The target is a glycosyltransferase family 2 protein from Bacillales, possibly a single domain of it.

Target sequence: MKVSVITAVFNGEAYIQEAIDSILGQTYTDLEYIIVNDGSTDKTREILDRIQDPRVKVIHLPENQGAARCMNLAASHATGEWIAVQDADDISLPRRLELQVEHIRKNPKLVLVGSKIDCISGDEGGN

The binder is a 70-residue minibinder, starting from this sequence: RRSRSEGVALAIRRKGVTSLEEQAERAARAAEGISDKEDLEAVLRLLRRFLRRYGLPDEPVSALFRRVRQ

Predicted structure:
């Protein structure tokens, strides 16, 4: 099951490397990571351009468009069954995606999974 | 100095979907089947927090959240 991780970043030179490392180091490896650079003016672009993991797609915008547009742009490139949000200034624990996928597999009706203990079953009419 | 997000690590099912706010609205409607009011409120609060964190349109989810709380 492929998971599409999405991140929008603006001027994230102080924290984006750790966020990237936390996703590429996940114990669950069947992922793509789509990162939208929202026209950063610091070293964010250079950091993103150094990534050499084939699971990563980086999209550089020429100028800031705002987080909402960047997140939806990243989502529009997603091909996975699930979209996982990764804040640019956050670090995911090593087993985040493994545990989330484990919950999804145990309850195929899930439409939303939060952190740790937030697992929510939902029916979209006709489920 | 390390900035940690206070947000929740969210994952949402992608199914022929156009926008994240439409996906969140679909999840909120699916959650209406939850019988426990506290659990329903927690789901809607999570979705609203996510939408607001990124400046995404949140009115359909916020309207439902307000209705459930009353």
């Amino acid at each position: 099951m492929k998971v599409s991780v999405i991140t929008a970043v603006f001027n994230g030179e102080a924290y984006i490397q750790e966020a990237i490392d936390s996703i590429l180091g996940q114990t669950y490896t069947d992922l793509e990571y789509i990162i939208v650079n929202d026209g950063s003016t610091d070293k964010t672009r250079e950091i993103l351009d150094r990534i050499q993991d084939p699971r990563v797609k980086v999209i550089h915008l020429p100028e800031n468009q705002g987080a909402a547009r960047c997140m939806n742009l990243a989502a529009s490139h997603a091909t996975g069954e699930w979209i996982a949000v990764q804040d640019a200034d956050d670090i995911s624990l090593p087993r985040r995606l493994e545990l989330q996928v484990e919950h999804i597999r145990k309850n195929p009706k899930l439409v939303l999974v939060g952190s740790k203990i937030d697992c929510i079953s939902g029916d979209e009419g006709g489920n | 100095r390390r900035s940690r997000s206070e947000g929740v690590a969210l994952a949402i099912r992608r199914k022929g979907v156009t926008s994240l706010e439409e996906q969140a609205e679909r999840a909120a409607r699916a959650a209406e089947g939850i019988s426990d009011k506290e659990d329903l409120e927690a789901v809607l609060r999570l979705l609203r927090r996510f939408l607001r964190r990124y400046g995404l349109p949140d009115e359909p989810v916020s309207a439902l959240f307000r209705r459930v709380r009353q």

The site centres on two target strands, W82 to V85 and V111 to V113, which both pair with the binder's strand at positions 10 to 13. Around them lie a target helix bearing A68, M71 and N72 and a loop bearing D87, D89 and D90. All structures and binding effects here are computed, not measured. Each trial mutates the best binder so far, called the parent, and is compared with it.

In trial 1, do L20->W and R26->H favour or disfavour binding to the target?

Result: They are predicted to disfavour it, so the parent stays. Leucine 20, in the binder's first helix, sits against target I6, M71, N72, A75 and I83. Tryptophan keeps these neighbours, reaches V85 and hydrogen-bonds to the M71 backbone, while position 26 makes no lasting contact either way. The ring may be too bulky, but the contacts alone do not explain the decline.

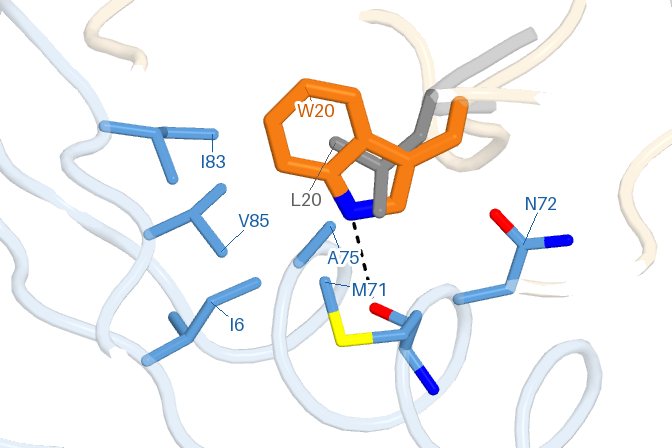
L20->W beside target I6, M71, N72 and I83, with the old side chain gray, the new one orange and target residues blue. Only one of the repeated predictions is pictured each time, with dashes for its possible hydrogen bonds; the description keeps to bonds found in a majority of the models.

What would you expect R14->S and F50->A, in trial 2, to do to the strength of binding?

Result: Probably weaken it greatly, and neither is kept. Just past the binder's strand, serine retains backbone pairing with target E81 but gives up arginine's contacts with A78 and T79. In the second helix, alanine cannot reach target V85 as phenylalanine does. Either loss could be responsible.

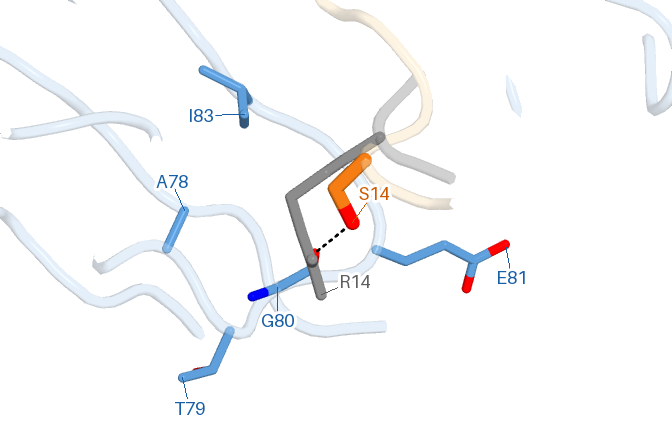
R14->S beside target A78, T79, G80, E81 and I83.

Is binding gained or reduced with G7->P and A9->R in trial 3?

Result: Gained, by prediction, and this becomes the parent. Both lie in the loop leading into the binder's strand. Proline rests against target D90, where glycine had no steady partner. Arginine forms a salt bridge with D90, though alanine's backbone pairing with target S115 is lost. A stiffer loop and a complementary charge plausibly both help.

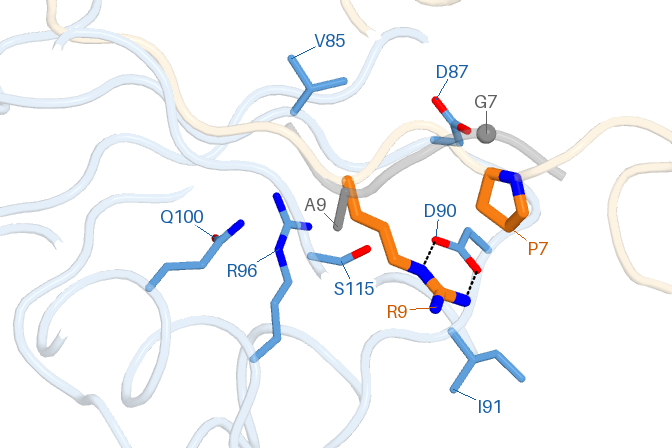
G7->P and A9->R near target D87, D90, R96 and S115.

Do V8->L and L10->F, in trial 4, reduce binding to the target?

Result: No, predicted binding holds, and the parent stays. Phenylalanine 10 matches leucine's backbone pairing with target V85 and its packing on V85 and L112, suggesting room for a larger hydrophobic group. In the loop, leucine 8 loses valine's backbone hydrogen bond to target D87, with no evident net cost.

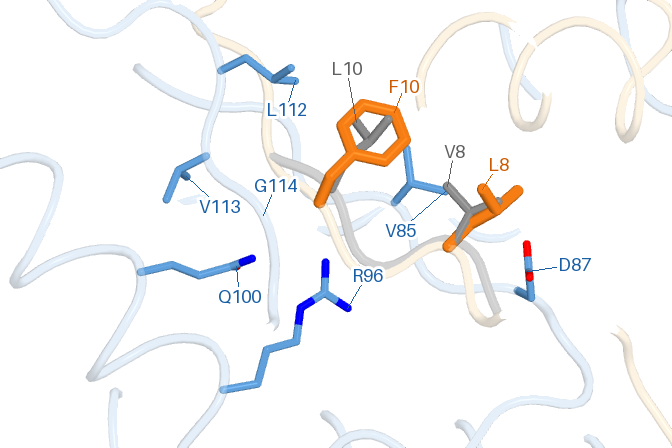
V8->L and L10->F near target V85, D87, R96 and L112.

Would you say L10->I and L46->A, in trial 5, favour or disfavour binding?

Result: They are predicted to do neither, and are not kept. Isoleucine 10 preserves the same contacts with target V85, R96 and L112, so this strand position seems to accept varied hydrophobic shapes. Leucine 46, in the second helix, only grazes target L112 and G114, leaving alanine little to lose.

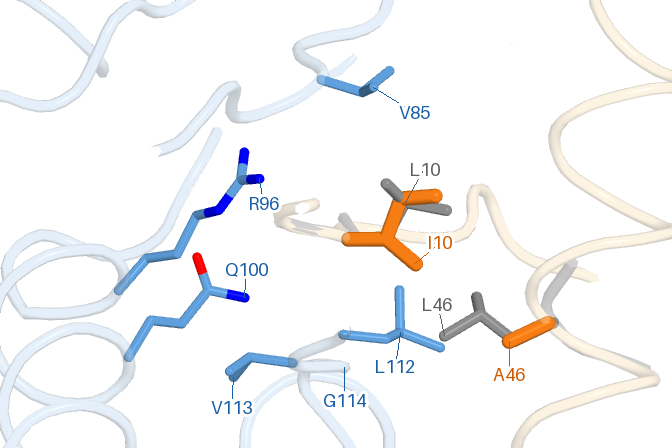
L10->I and L46->A near target V85, L112 and G114.

What, if anything, would A27->V and V43->I do to binding strength in trial 6?

Result: Probably nothing, so the parent stands. In the first helix, valine 27 settles against target V111 and L112, where alanine just brushes V111. In the second, position 43 trades target C119 for I120. Binder I12 meanwhile loses touch with target L112, so packing may simply be redistributed.

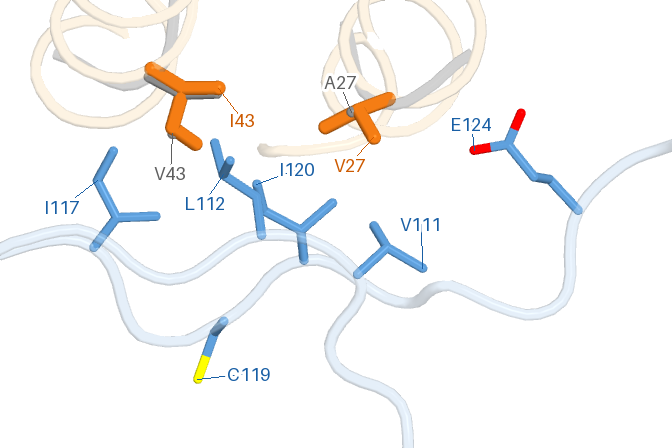
A27->V and V43->I near target V111, L112, C119 and I120.

With R9->G and Y54->L in trial 7, is binding gained or reduced?

Result: Sharply reduced in the prediction, and both are dropped. Glycine 9 forfeits the salt bridge to target D90. Tyrosine 54, in the second helix, packs on target M71 and V85 and hydrogen-bonds to D87 and the A68 backbone, whereas leucine retains only M71. The binder shifts position, perhaps because two anchors weaken together.

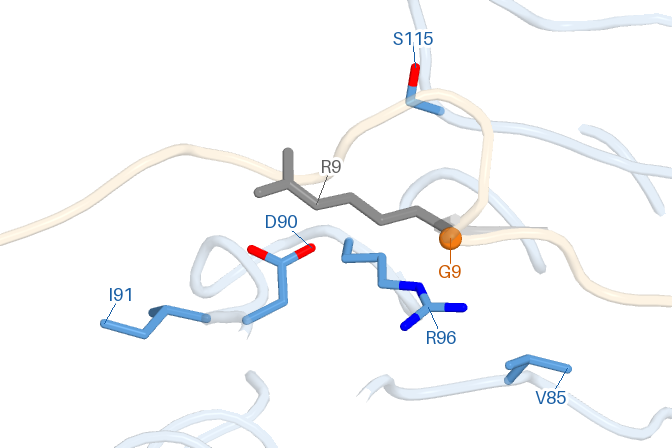
R9->G near target D90, I91, R96 and S115.

Does trial 8, with A11->N and R13->H, reduce binding?

Result: Yes, it is predicted to, and the parent stays. Both positions lie on the binder's strand. Asparagine 11 keeps alanine's contact with target A84, touches W82 and adds hydrogen bonds to R96 and Q100. Histidine 13, however, loses arginine's salt bridge to target E81 and its hydrogen bonds to the P108 and L110 backbones. Being shorter and mostly uncharged, histidine is the likelier cause, though asparagine may contribute.

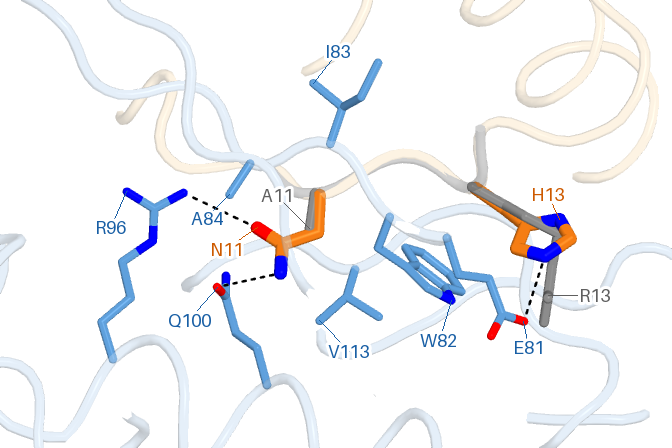
A11->N and R13->H near target E81, W82, R96 and Q100.

Do the mutations of trial 9, A11->M and D39->R, favour or disfavour binding?

Result: They are predicted to favour it, and both pass into the new parent. Alanine's side chain meets only target A84, but methionine also reaches V3, W82, Q100 and I104, keeping the backbone pairing with V113. It appears to fill a largely hydrophobic pocket. In the second helix, arginine 39 skims target I120, where aspartate had no steady contact. Its charge might also suit this acidic target, so the credit cannot be divided.

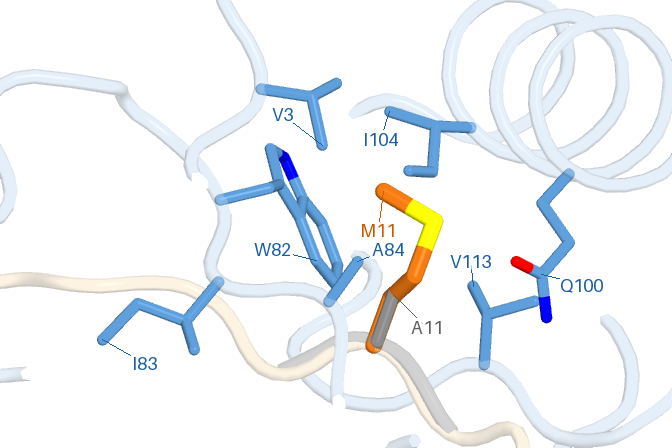
A11->M among target V3, W82, A84, Q100 and I104.

How would you expect E21->Q and A30->I, in trial 10, to affect binding strength?

Result: Probably not at all, and neither is retained. Both are in the first helix. Glutamine 21 hydrogen-bonds to target N72 just as glutamate does, so the charge seems dispensable. Isoleucine 30 goes beyond alanine's glancing contact with target V111 to pack there and on G122, D123 and E124, a mostly polar stretch that may offer it little reward.

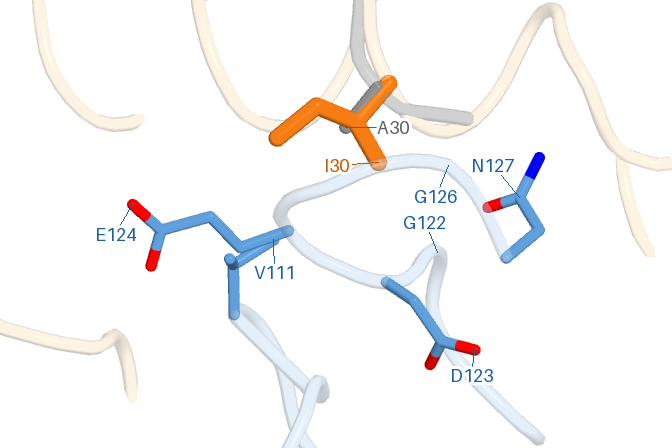
A30->I near target V111, G122, D123 and E124.

Is binding gained or reduced when trial 11 introduces A42->F and F50->Y?

Result: Reduced, as modelled, so the parent remains. In the second helix, phenylalanine 42 makes a new contact with target I117, and tyrosine 50 lies on V85 as phenylalanine does. No lost contact explains the result. Burying a hydroxyl beside V85 could be costly, as could the added bulk at 42.

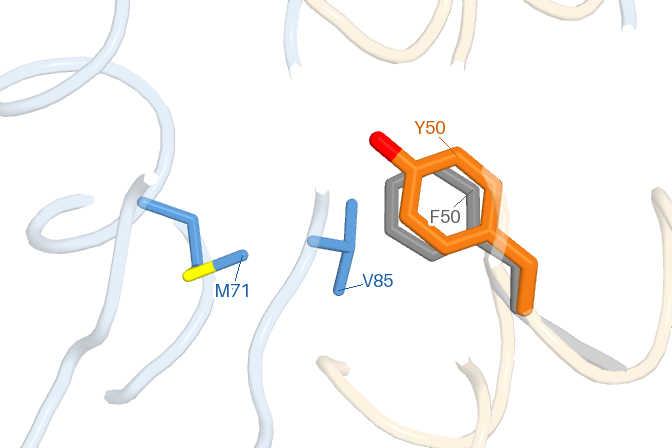
F50->Y beside target M71 and V85.

Do R9->M and A27->M reduce binding in trial 12?

Result: Yes, predicted binding falls, and both are discarded. Methionine 9 lies against target R96 and S115 but cannot form arginine's salt bridge with D90, and binder P7 and V8 lose their target contacts too. Methionine 27 packs on target V111 and L112, as valine does in trial 6, which points suspicion towards the missing charge at 9.

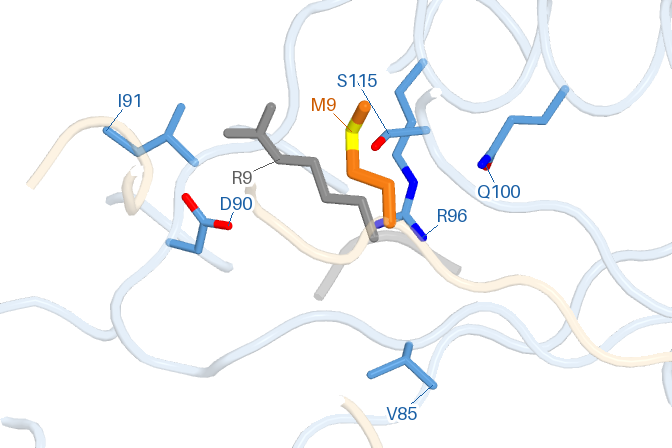
R9->M near target D90, R96, Q100 and S115.

In trial 13, is binding favoured or disfavoured by I34->V and V43->A?

Result: Neither, by prediction, and the parent is unchanged. Loop position 34 goes from no steady contact to a faint one with target S121. Alanine 43 still rests on target I120, so valine's extra bulk seems unnecessary.

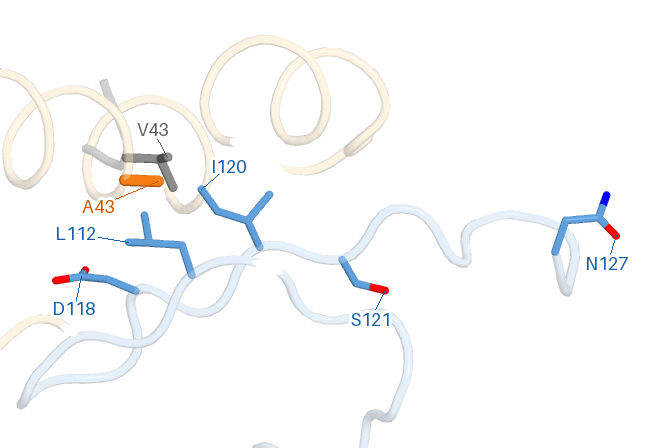
V43->A near target L112, I120 and S121.

What would you expect of binding strength when trial 14 pairs V43->A with V61->F?

Result: It probably weakens, so neither is kept. Alanine 43 now only brushes target L112, C119 and I120, and position 61, in the third helix, has no steady target contact before or after. Since V43->A is tolerated in trial 13, phenylalanine is the likelier cause, perhaps by disturbing the binder's own packing.

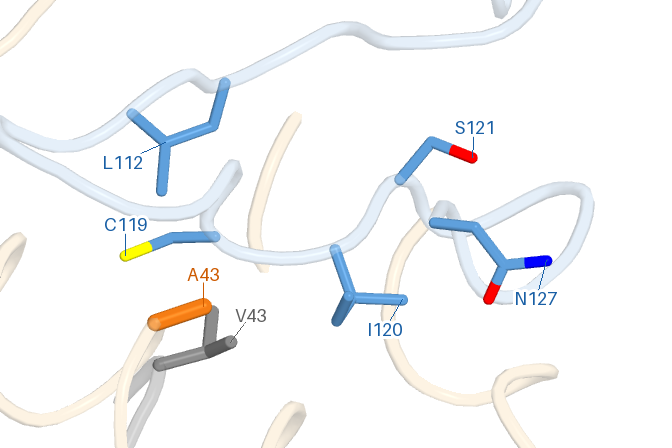
V43->A near target L112, C119 and I120.

Is binding gained or reduced with R39->Q and L56->K in trial 15?

Result: Greatly reduced, in the model, and the parent stays. Glutamine 39 swaps a marginal contact with target I120 for one with D118 and removes a positive charge. In the loop after the second helix, lysine 56 scarcely reaches target A68, on which leucine packs, and binder Y54 loses its backbone bond to A68. That corner may need a hydrophobic residue, though position 39 could share the blame.

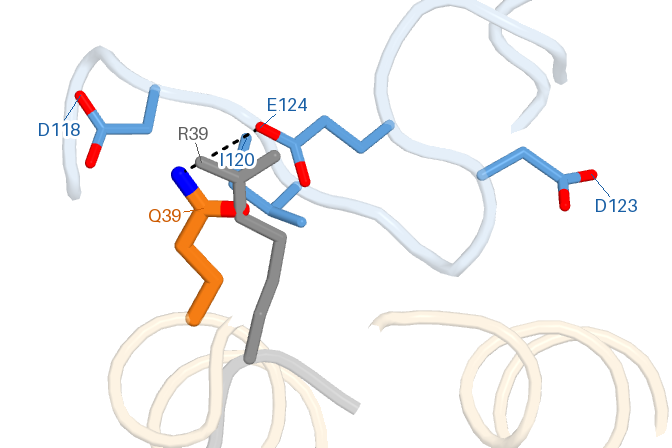
R39->Q near target D118, I120, D123 and E124.

Does trial 16, with P7->V and Q23->N, reduce binding to the target?

Result: Yes, a reduction is predicted, and neither is carried forward. Valine 7 keeps proline's contact with target D90 and adds D87, but binder V8 loses its backbone bond to D87, suggesting that proline helps shape the loop. In the first helix, asparagine 23 gives up glutamine's light touch on target I83 and is also a poorer helix former.

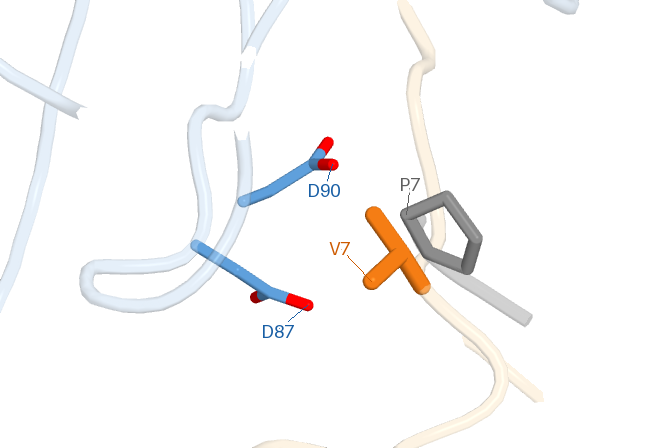
P7->V beside target D87 and D90.

Do I12->K and L47->E, in trial 17, favour or disfavour binding?

Result: They are predicted to disfavour it strongly, and are dropped. In the parent, strand residue I12 pairs with target I83, and both it and second-helix L47 pack on target L112. The variant cannot be placed reliably, so its contacts are unknown. Burying charges against a leucine is the probable difficulty.

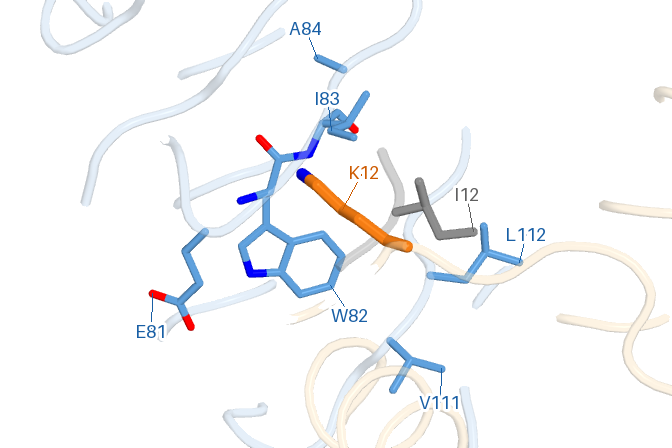
I12->K, with the variant laid onto the parent's pose, near target I83, V111 and L112.

What would you expect R13->L and L20->Q, in trial 18, to do to binding strength?

Result: Probably weaken it severely, and the parent stays. No dependable binding position emerges. Leucine cannot supply arginine 13's salt bridge to target E81 or its side-chain hydrogen bonds, while glutamine brings a polar group to leucine 20's place against target I6, M71 and A75. Either mismatch might suffice.

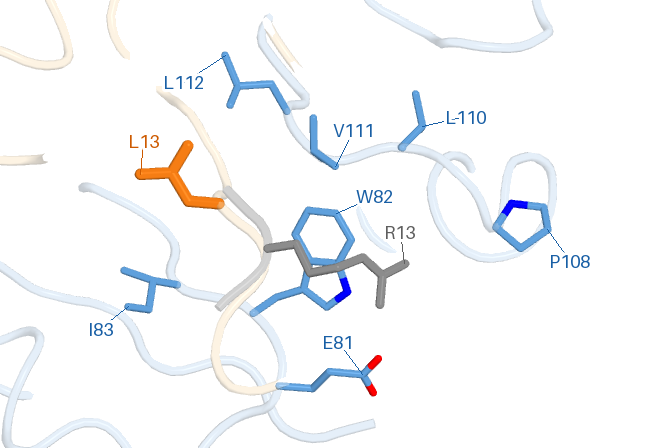
R13->L near target E81, W82, P108 and L110.

The best design overall comes from trial 9 and carries G7->P, A9->R, A11->M and D39->R. Its modelled interface is confident, and it is predicted to bind far better than the starting design.

Final sequence: RRSRSEPVRLMIRRKGVTSLEEQAERAARAAEGISDKERLEAVLRLLRRFLRRYGLPDEPVSALFRRVRQ

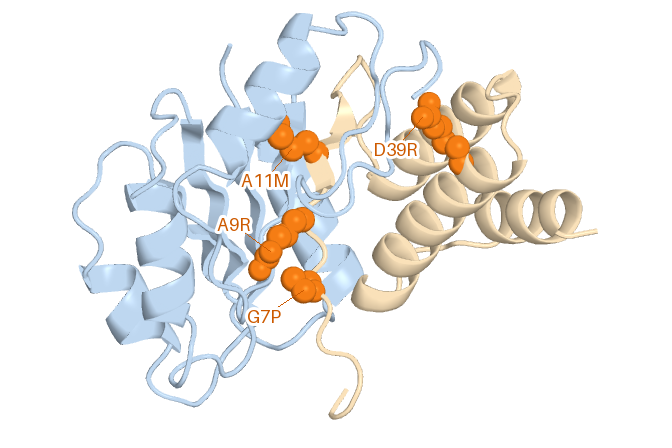
The whole final complex, with the target pale blue, the binder pale orange and the side chains that differ from the start as orange spheres.

Because mutations come in pairs, preferences at single positions remain inferences. The predictions favour a binder strand paired with both target strands, with a hydrophobic side chain at 10, methionine at 11 filling the pocket by target W82 and I104, and isoleucine at 12 against target L112. They favour proline at 7 and arginine at 9 facing target D90, and arginines at 13 and 14 around target E81. Further support comes from binder L20, L47, F50, Y54 and L56 covering hydrophobic target surface, and possibly from arginine at 39.

Binder positions 21, 30, 34, 43 and 46 appear more forgiving, and extra contacts alone promise no gain. The predictions argue against replacing the interface arginines, putting charged or polar groups at 12, 20, 47 or 56, trimming F50 or Y54, and adding large aromatic rings at 20, 42 or 61.